Interface replacements in an antibody Fv against a Roadblock/LC7 protein

The target was an archaeal Roadblock/LC7 domain-containing protein: MAPSALHWIEKDYSPRRWFAFMIEGVLRGLTDLEGVRVVLLVEQDGFVVHAQPAPLGIDSSVIESWNNLAKKAPSDALSTVVMEGGYLVLKPIQQRVLMTVCERSCNLGNVRRALQNLEWPS

The starting Fv, numbered sequentially along each chain, was: VH: QVQLVQSGAEVKKPGSSVKVSCKASGYSIRYGYIHWVRQAPGQGLEWIGYIIAYSGYEEYNQNFKDKATITADESTNTAYMELSSLRSEDTAFYFCARTDVSSEYWGQGTTVTVSS VL: DIQLTQSPSSLSASVGDRVTMSCKSSQSLGSSFMGFISLAWYQQKPGKAPKLLIYWASKLQSGVPSRFSGSGSGTDFTLTISSLQPEDIATYYCHQYRYGTTFGGGTKLEIK

Predicted complex (target, then binder):
């Protein structure tokens, strides 16, 4: 776990800022996994709430397409979409979707395990 | 249509502070990222930091952690950047920019001049 | 901290020429998988805000002429203008957004 984030936050944050800092830390942890390139937290209506790296120019039609796939998937399980050159792993979290974009060379098993065991800040 | 309108030019003395505003229309600043970028006369672009207004999360270029403070006010749909302890080398154009997954919009720029 | 080195610092070319400029990153910005390479190219004319040309290293921003293209992966990136036009006089910046945000020093493009 990341006790340094808790240490940092105790000094100068509101509750909303605290949760945001923890969420960004989770996303950074996921992008540290081999082959993970982009992690997005997306609202039901398609808005990206958090992203790593910070979003620049991802096509909104692509995000909407992925969100539509997530809506058709089981609400209590990971869904893995095989794509040209890699994978998209969709994890429902509360009323949002965590979208993880992975290279083909990733260890997909490790990525799915990390997502299955993910401790989401509350 | 998204539009970002920045506050007007500022002339300041060394040691003072300045707060530049960036008002959005056609879009809620609640989501997306508002970045601040500066450009000294005749120089390149220098990223200052960004804010996610929904969450209050801020991130800064290391060179600006003790210089800049970025804030946002959802009720007025306006982002702000405050520069403290102004020095002559802070003389620059300052831009705000909104980015999200599909689009990027820039403010018109604000000139801040620091002179004794 | 990722450093971006642009070369050349200035460039002079004639209308119709193919123009190429380079951006080198001190760290890898990713492979070409799905085009998620965290590098962008901006055009800036004096007194104006920067204009996004290319994102994800090679994706053309909407409304940008097709004579602009980006290529590269890992640490080495190139912006190409296939047939230079008079309105392309500007300074061009690369920009990485994998870890924090960094701009290159710019390449100033002039017409002979």
């Amino acid at each position: 776990m990341a006790p340094s984030a808790l240490h940092w936050i105790e000094k100068d944050y509101s509750p909303r800022r605290w949760f945001a800092f923890m969420i960004e830390g989770v996303l950074r942890g996921l992008t540290d996994l081999e082959g993970v390139r982009v992690v997005l937290l997306v609202e039901q209506d398609g808005f990206v709430v958090h992203a790593q790296p910070a979003p620049l120019g991802i096509d909104s039609s692509v995000i909407e397409s992925w969100n539509n796939l997530a809506k058709k998937a089981p609400s209590d399980a990971l869904s893995t979409v095989v794509m040209e050159g890699g994978y998209l792993v969709l994890k429902p979290i509360q009323q949002r979707v965590l979208m993880t974009v992975c290279e083909r060379s990733c260890n997909l098993g490790n990525v799915r395990r990390a997502l299955q065991n993910l401790e989401w800040p509350s | 249509q998204v539009q970002l309108v920045q506050s007007g030019a500022e002339v300041k003395k060394p040691g003072s502070s300045v707060k530049v505003s960036c008002k959005a229309s056609g879009y809620s600043i609640r989501y997306g990222y508002i970045h601040w970028v500066r450009q000294a006369p005749g120089q390149g672009l220098e990223w200052i930091g960004y804010i996610i207004a929904y969450s209050g999360y801020e991130e800064y270029n290391q060179n600006f952690k003790d210089k800049a403070t970025i804030t946002a006010d959802e009720s007025t749909n306006t982002a702000y950047m405050e520069l403290s302890s102004l020095r002559s080398e802070d003389t620059a154009f300052y831009f705000c920019a909104r980015t999200d997954v599909s689009s990027e919009y820039w403010g018109q720029g604000t000139t801040v001049t620091v002179s004794s | 901290d990722i450093q971006l080195t642009q070369s050349p610092s200035s460039l002079s070319a004639s209308v119709g020429d193919r123009v190429t400029m380079s951006c080198k990153s001190s760290q890898s910005l990713g492979s070409s998988f799905m085009g998620f390479i965290s590098l962008a190219w901006y055009q800036q004319k004096p007194g104006k805000a920067p204009k996004l040309l290319i994102y994800w290293a090679s994706k053309l921003q909407s409304g940008v002429p097709s004579r602009f293209s980006g290529s590269g992966s890992g640490t080495d990136f190139t912006l190409t203008i296939s047939s230079l036009q008079p309105e392309d006089i500007a300074t061009y910046y690369c920009h990485q957004y994998r870890y924090g945000t960094t701009f290159g020093g710019g390449t100033k493009l002039e017409i002979k």

All structures and outcomes were computed predictions, and none was confirmed by experiment.

The first candidate, light F to S at position 33 and T to N at position 101, was predicted to strengthen binding greatly. Light F33 had rested on target G85, G86 and C102, whereas S33 made a backbone hydrogen bond with target E103. Light N101 gained only marginal contact with target A54 and P55. Both replacements entered the working design, their separate effects unknown.

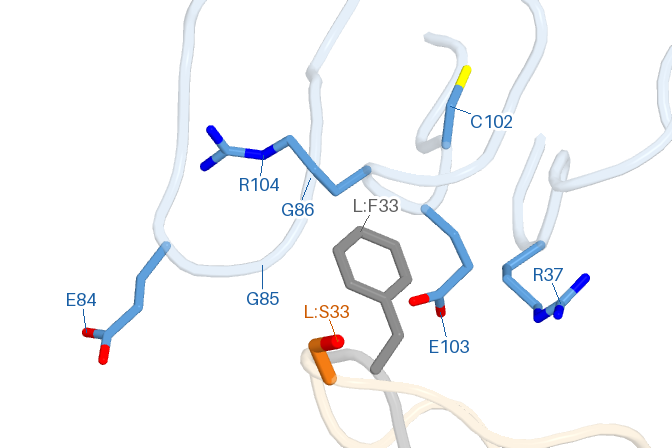
Light F to S at position 33 is shown near target G85 and E103, with the old side chain gray, the new orange and the target blue. Throughout, dashed lines are the polar contacts of just the one model drawn; the text follows the consensus of the predictions, so the two can differ.

Heavy Y to L at position 50 with I to L at position 52 weakened predicted binding. Heavy L52 settled against target H50, but heavy L50 kept little of the tyrosine's contact with target A54, and heavy S55 lost its hydrogen bond to target H50.

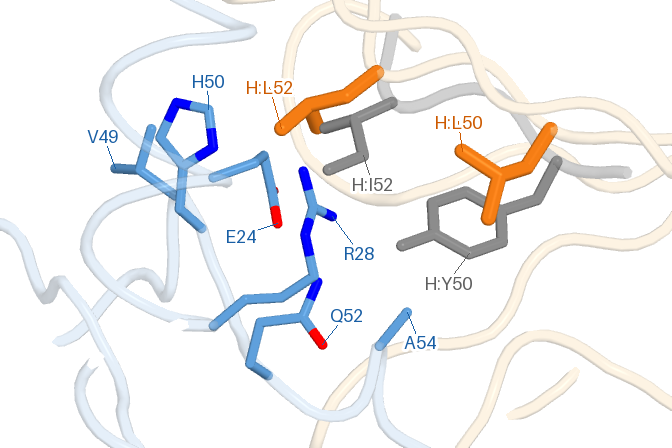
The leucines at heavy 50 and 52 are shown with target H50 and A54.

Heavy Y to L at position 31, Y to H at 57, E to Y at 58 and V to Q at 101 were together predicted to weaken binding sharply. No reliable complex emerged. Previously, heavy Y57 had covered target A20, F21 and E24 and hydrogen-bonded to R28, while heavy E58 had paired with target R17.

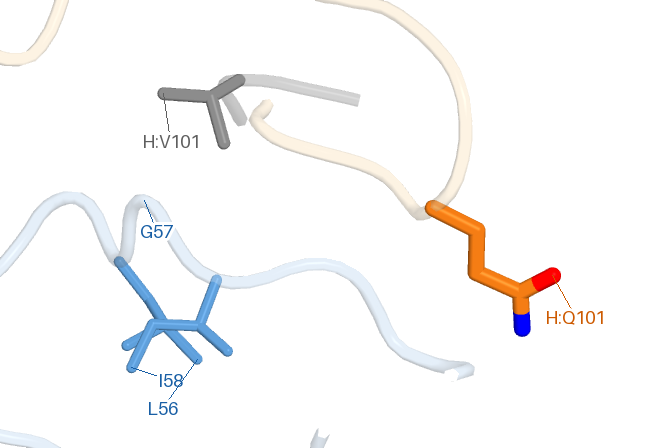
Heavy V to Q at position 101 is overlaid on the earlier pose beside target L56, G57 and I58.

Heavy I to T at position 52, Y to K at 57, E to Y at 58 and D to W at 100 gave much weaker predicted binding. The Fv's placement was uncertain, perhaps because the tyrosine and glutamate holding the target's helical surface were again missing.

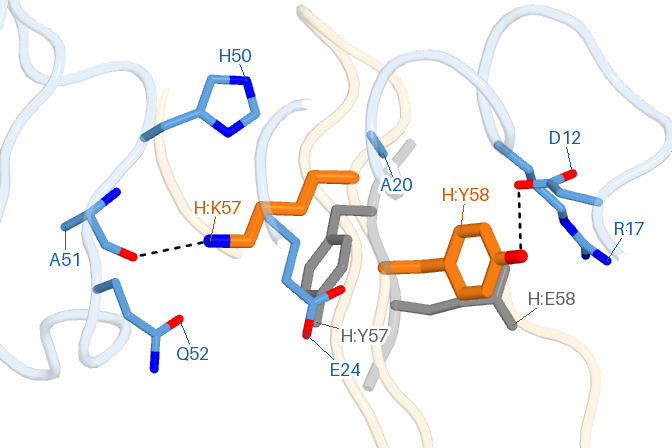
The new heavy K57 and Y58 are shown with target R17, A20 and E24.

With heavy Y to K at position 57 and T to R at 99, plus light S to Y at 32 and S to L at 38, modelled binding weakened markedly. No dependable arrangement was found. Besides removing heavy Y57, the candidate enlarged three small residues, including light S32, which had hydrogen-bonded to target E103.

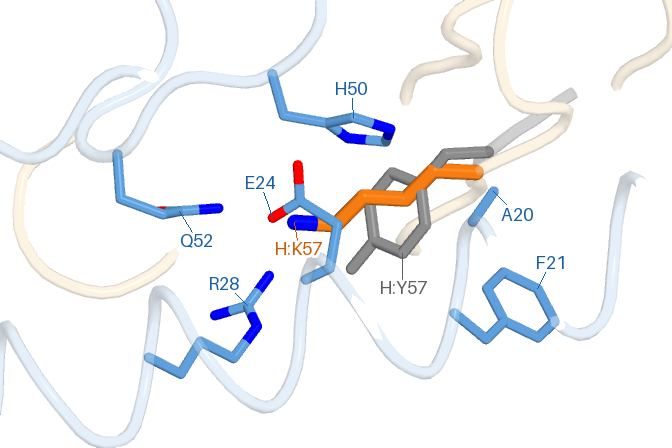
Heavy Y to K at position 57 is overlaid on the earlier pose near target F21, E24 and R28.

Heavy H to S at position 35, Y to D at 50 and T to S at 99, with light S to A at 38, were predicted to weaken binding greatly. The original residues had lain along target P53, A54 and P55, mostly loosely. Smaller or charged side chains may have suited this nonpolar loop poorly, although their contacts could not be established.

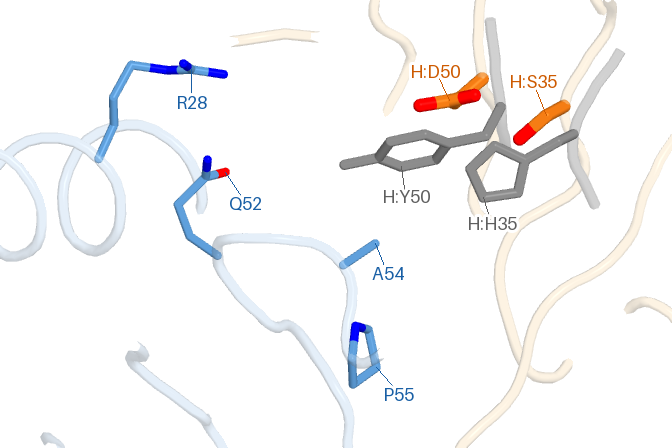
The new heavy D50 and S35 are shown with target A54 and P55.

Light S to N at position 31 and M to R at 34 caused a large predicted loss of binding, leaving no trustworthy pose. Light S31 had made a backbone hydrogen bond with target R37, and light M34 had nestled against target G85, G86, V101, C102 and E103. That largely uncharged patch may have accommodated arginine poorly.

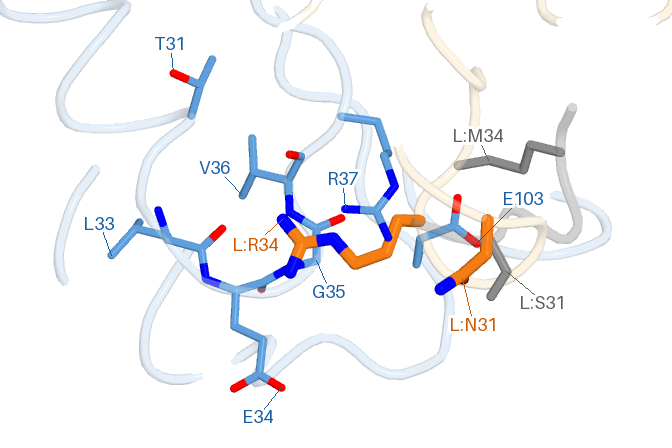
The new light R34 and N31 are overlaid on the earlier pose near target R37 and E103.

Heavy Y to I at position 50 with Y to K at 57 was predicted to weaken binding severely. The rings that had met target A54 and the helix around target F21 were both gone, and the complex could not be modelled reliably.

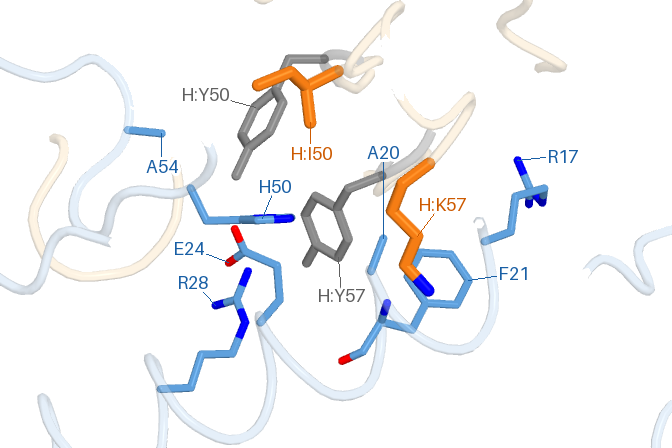
The new heavy K57 and I50 are overlaid on the earlier pose near target F21, R28 and A54.

Heavy S to T at position 102 with light M to H at 34 left predicted binding far weaker and the pose undetermined. Heavy S102 had only grazed target D59, so loss of the well-packed methionine was the likelier cause, though it was not isolated.

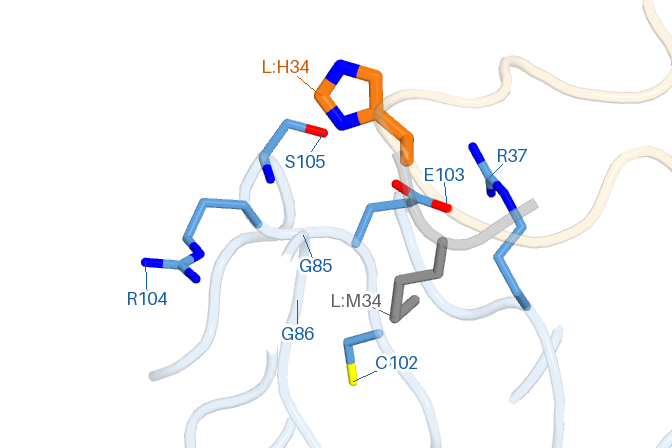
Light M to H at position 34 is overlaid on the earlier pose near target G85, G86 and E103.

Heavy Y to R at position 31, with light S to D at 33, M to L at 34 and S to Q at 38, was predicted to strengthen binding. Heavy R31 kept the contact with target F47 and added a salt bridge to D45, as suits a long side chain with a charged tip. Light L34 preserved nonpolar packing, now on target M83, G85, G86 and E103. Light Q38 hydrogen-bonded to the backbone and side chain of target R37, where serine had merely brushed target P53. Light D33 kept its backbone bond with target E103 despite their like charges. All four replacements joined the working design.

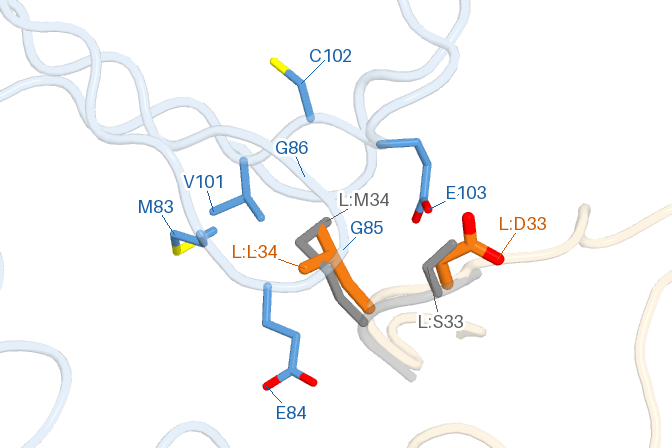
The new light L34 and D33 are shown with target M83, G85 and E103.

Heavy Y to W at position 50, S to G at 55 and V to I at 101, with light Y to S at 97, weakened computed binding greatly. The Fv shifted on the target. Heavy V101 had contacted target V48, P55 and I58 and bonded backbone to backbone with G57 and I58, whereas heavy I101 lay against target G46 and E64. Heavy G55 lost the hydrogen bond to target H50, and light S97 retained little contact with target L56.

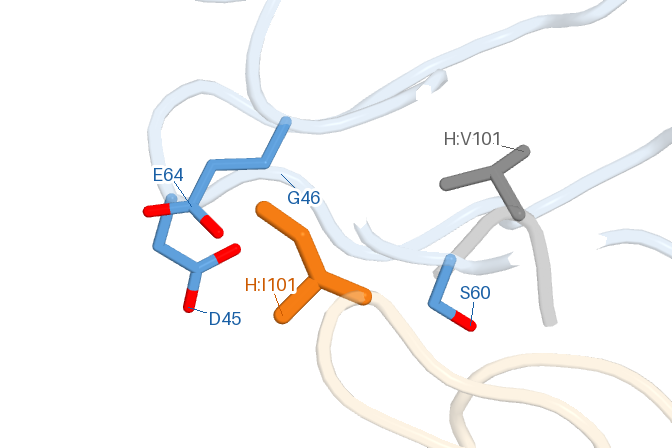
Heavy V to I at position 101 is shown near target G46 and E64, with the old binder overlaid on the new pose.

Heavy A to P at position 53 with light F to M at 36 strengthened predicted binding. Light M36 kept the backbone bond to target R37 and the contact with target V101, but leaned on target W66 in place of R37. A flexible nonpolar chain may have fitted that surface better. Heavy P53 gave up a backbone bond to target R16, so the contacts revealed no benefit from it. Both replacements were carried into the working design.

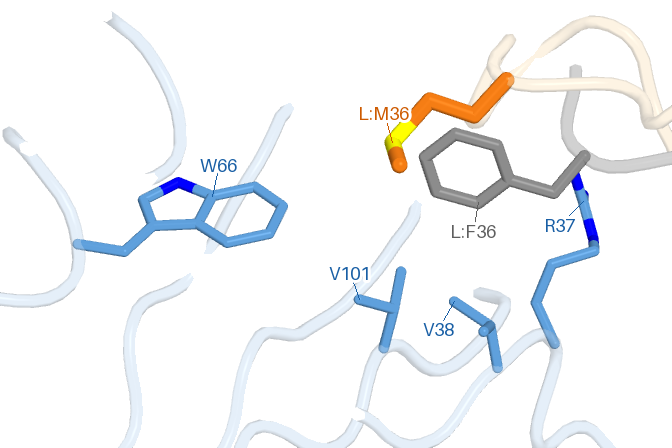
Light F to M at position 36 is shown with target R37, W66 and V101.

Light L to D at position 29 and R to K at 98 left predicted binding about the same. Light D29 gained a salt bridge and a backbone bond with target R37. Light K98 bonded to the backbone of target V36 but lost arginine's salt bridge to target E103. Gains and losses may have cancelled, and neither replacement was kept.

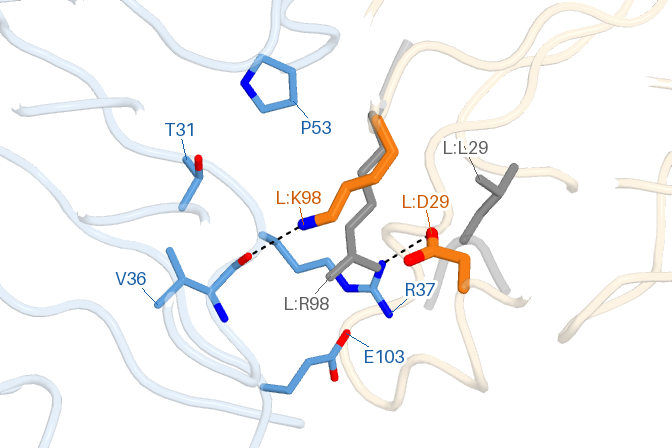
The new light K98 and D29 are shown with target V36, R37 and E103.

For heavy R to K at position 30 and S to M at 55, the prediction was much weaker binding. Heavy K30 remained near the like-charged target R16. Heavy M55 gained packing on target A20, I23 and V49, but heavy Y57 lost target A20 and heavy E59 lost its hydrogen bond to target Q52, suggesting that methionine crowded its neighbours.

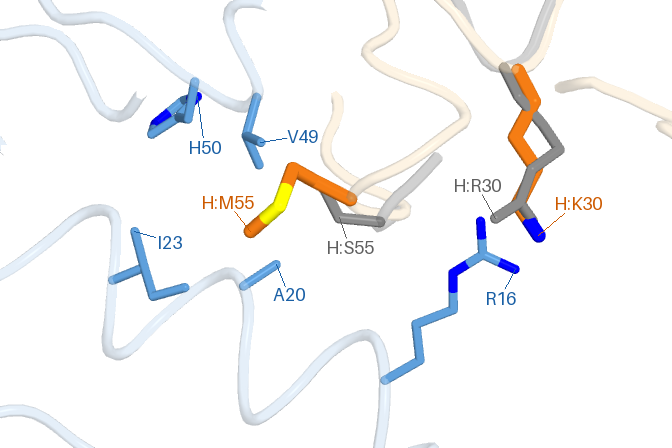
The new heavy M55 and K30 are shown with target R16, A20 and I23.

Heavy R to L at position 31, I to V at 52 and G to N at 56, with light S to D at 31, were predicted to weaken binding substantially. Heavy L31 still met target F47 but could not pair with D45, and the shorter heavy V52 no longer reached target H50. A backbone bond from light D31 to target R37 apparently did not compensate.

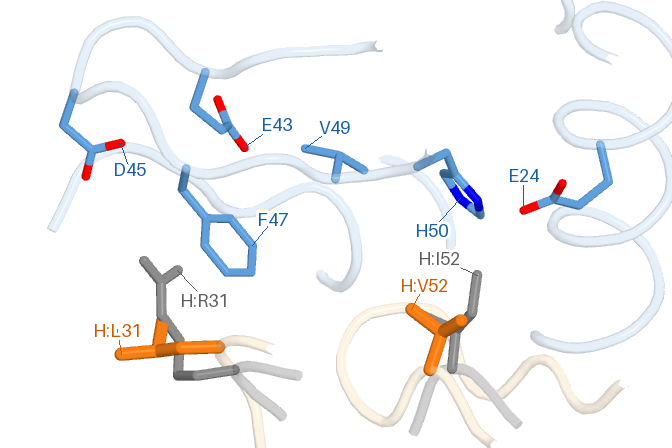
The new heavy L31 and V52 are shown with target D45, F47 and H50.

Heavy R to F at position 31 with light R to D at 98 sharply reduced modelled binding, and no credible complex formed. The arginines had made salt bridges with target D45 and E103, respectively, and neither new residue could supply that charge.

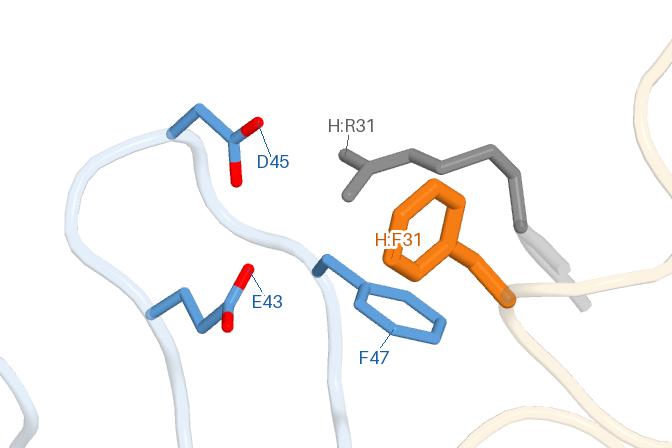
Heavy R to F at position 31 is overlaid on the earlier pose near target D45 and F47.

Heavy Y to D at position 57 and S to P at 102 were predicted to weaken binding greatly. Heavy D57 lost the tyrosine's helix contacts and placed a negative charge beside target E24. The salt bridge from heavy E58 to target R17 also disappeared, as did the backbone bond between heavy V101 and target I58.

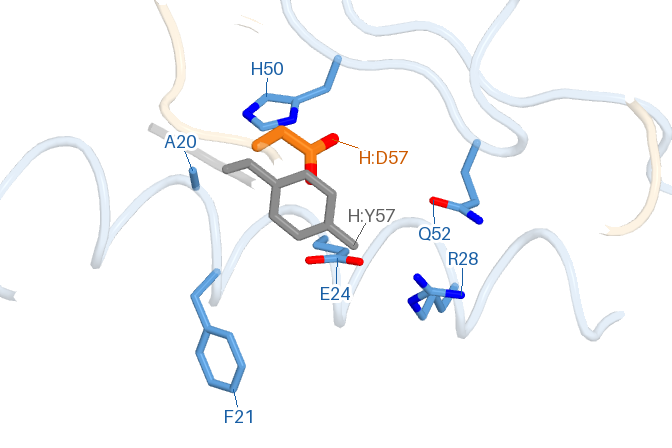
Heavy Y to D at position 57 is shown with target F21, E24 and R28.

The best design carried heavy R31 and P53 with light D33, L34, M36, Q38 and N101. It had a confidently modelled interface and was predicted to bind far more strongly than the starting Fv.

Its sequence was: VH: QVQLVQSGAEVKKPGSSVKVSCKASGYSIRRGYIHWVRQAPGQGLEWIGYIIPYSGYEEYNQNFKDKATITADESTNTAYMELSSLRSEDTAFYFCARTDVSSEYWGQGTTVTVSS VL: DIQLTQSPSSLSASVGDRVTMSCKSSQSLGSSDLGMIQLAWYQQKPGKAPKLLIYWASKLQSGVPSRFSGSGSGTDFTLTISSLQPEDIATYYCHQYRYGNTFGGGTKLEIK

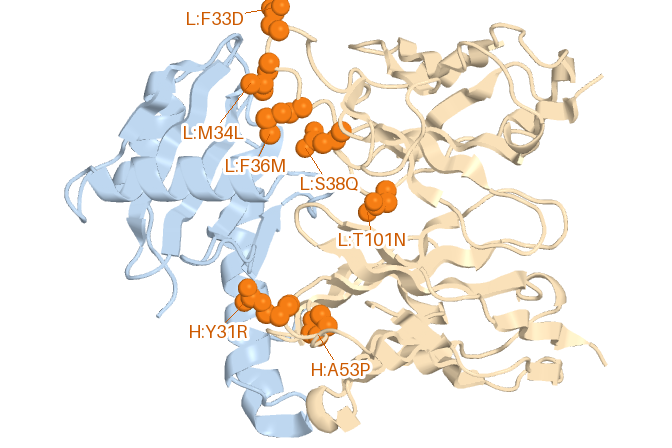
The final complex is shown with the target pale blue, the binder pale orange and the replaced side chains as orange spheres.

Because replacements always came in groups, preferences at single positions remained inferences. On the heavy chain, the predictions favored tyrosines at 57 against the target helix, at 54 on target F47 and V49, and at 33 and 50 on target A54. They also favored complementary charges, with heavy R31, E58 and E59 facing target D45, R17 and R28, and light R98 facing target E103. Flexible nonpolar residues at light 34 and 36 suited the surface around target V101, and light Q38 offered a hydrogen bond to target R37. Heavy V101 and the aromatic light W56 and Y97 held the target loop from L56 to I58. The predictions argued against giving up tyrosine at heavy 50 or 57, placing arginine or histidine at light 34, exchanging heavy S55 for glycine or methionine, and removing salt bridges without providing new ones.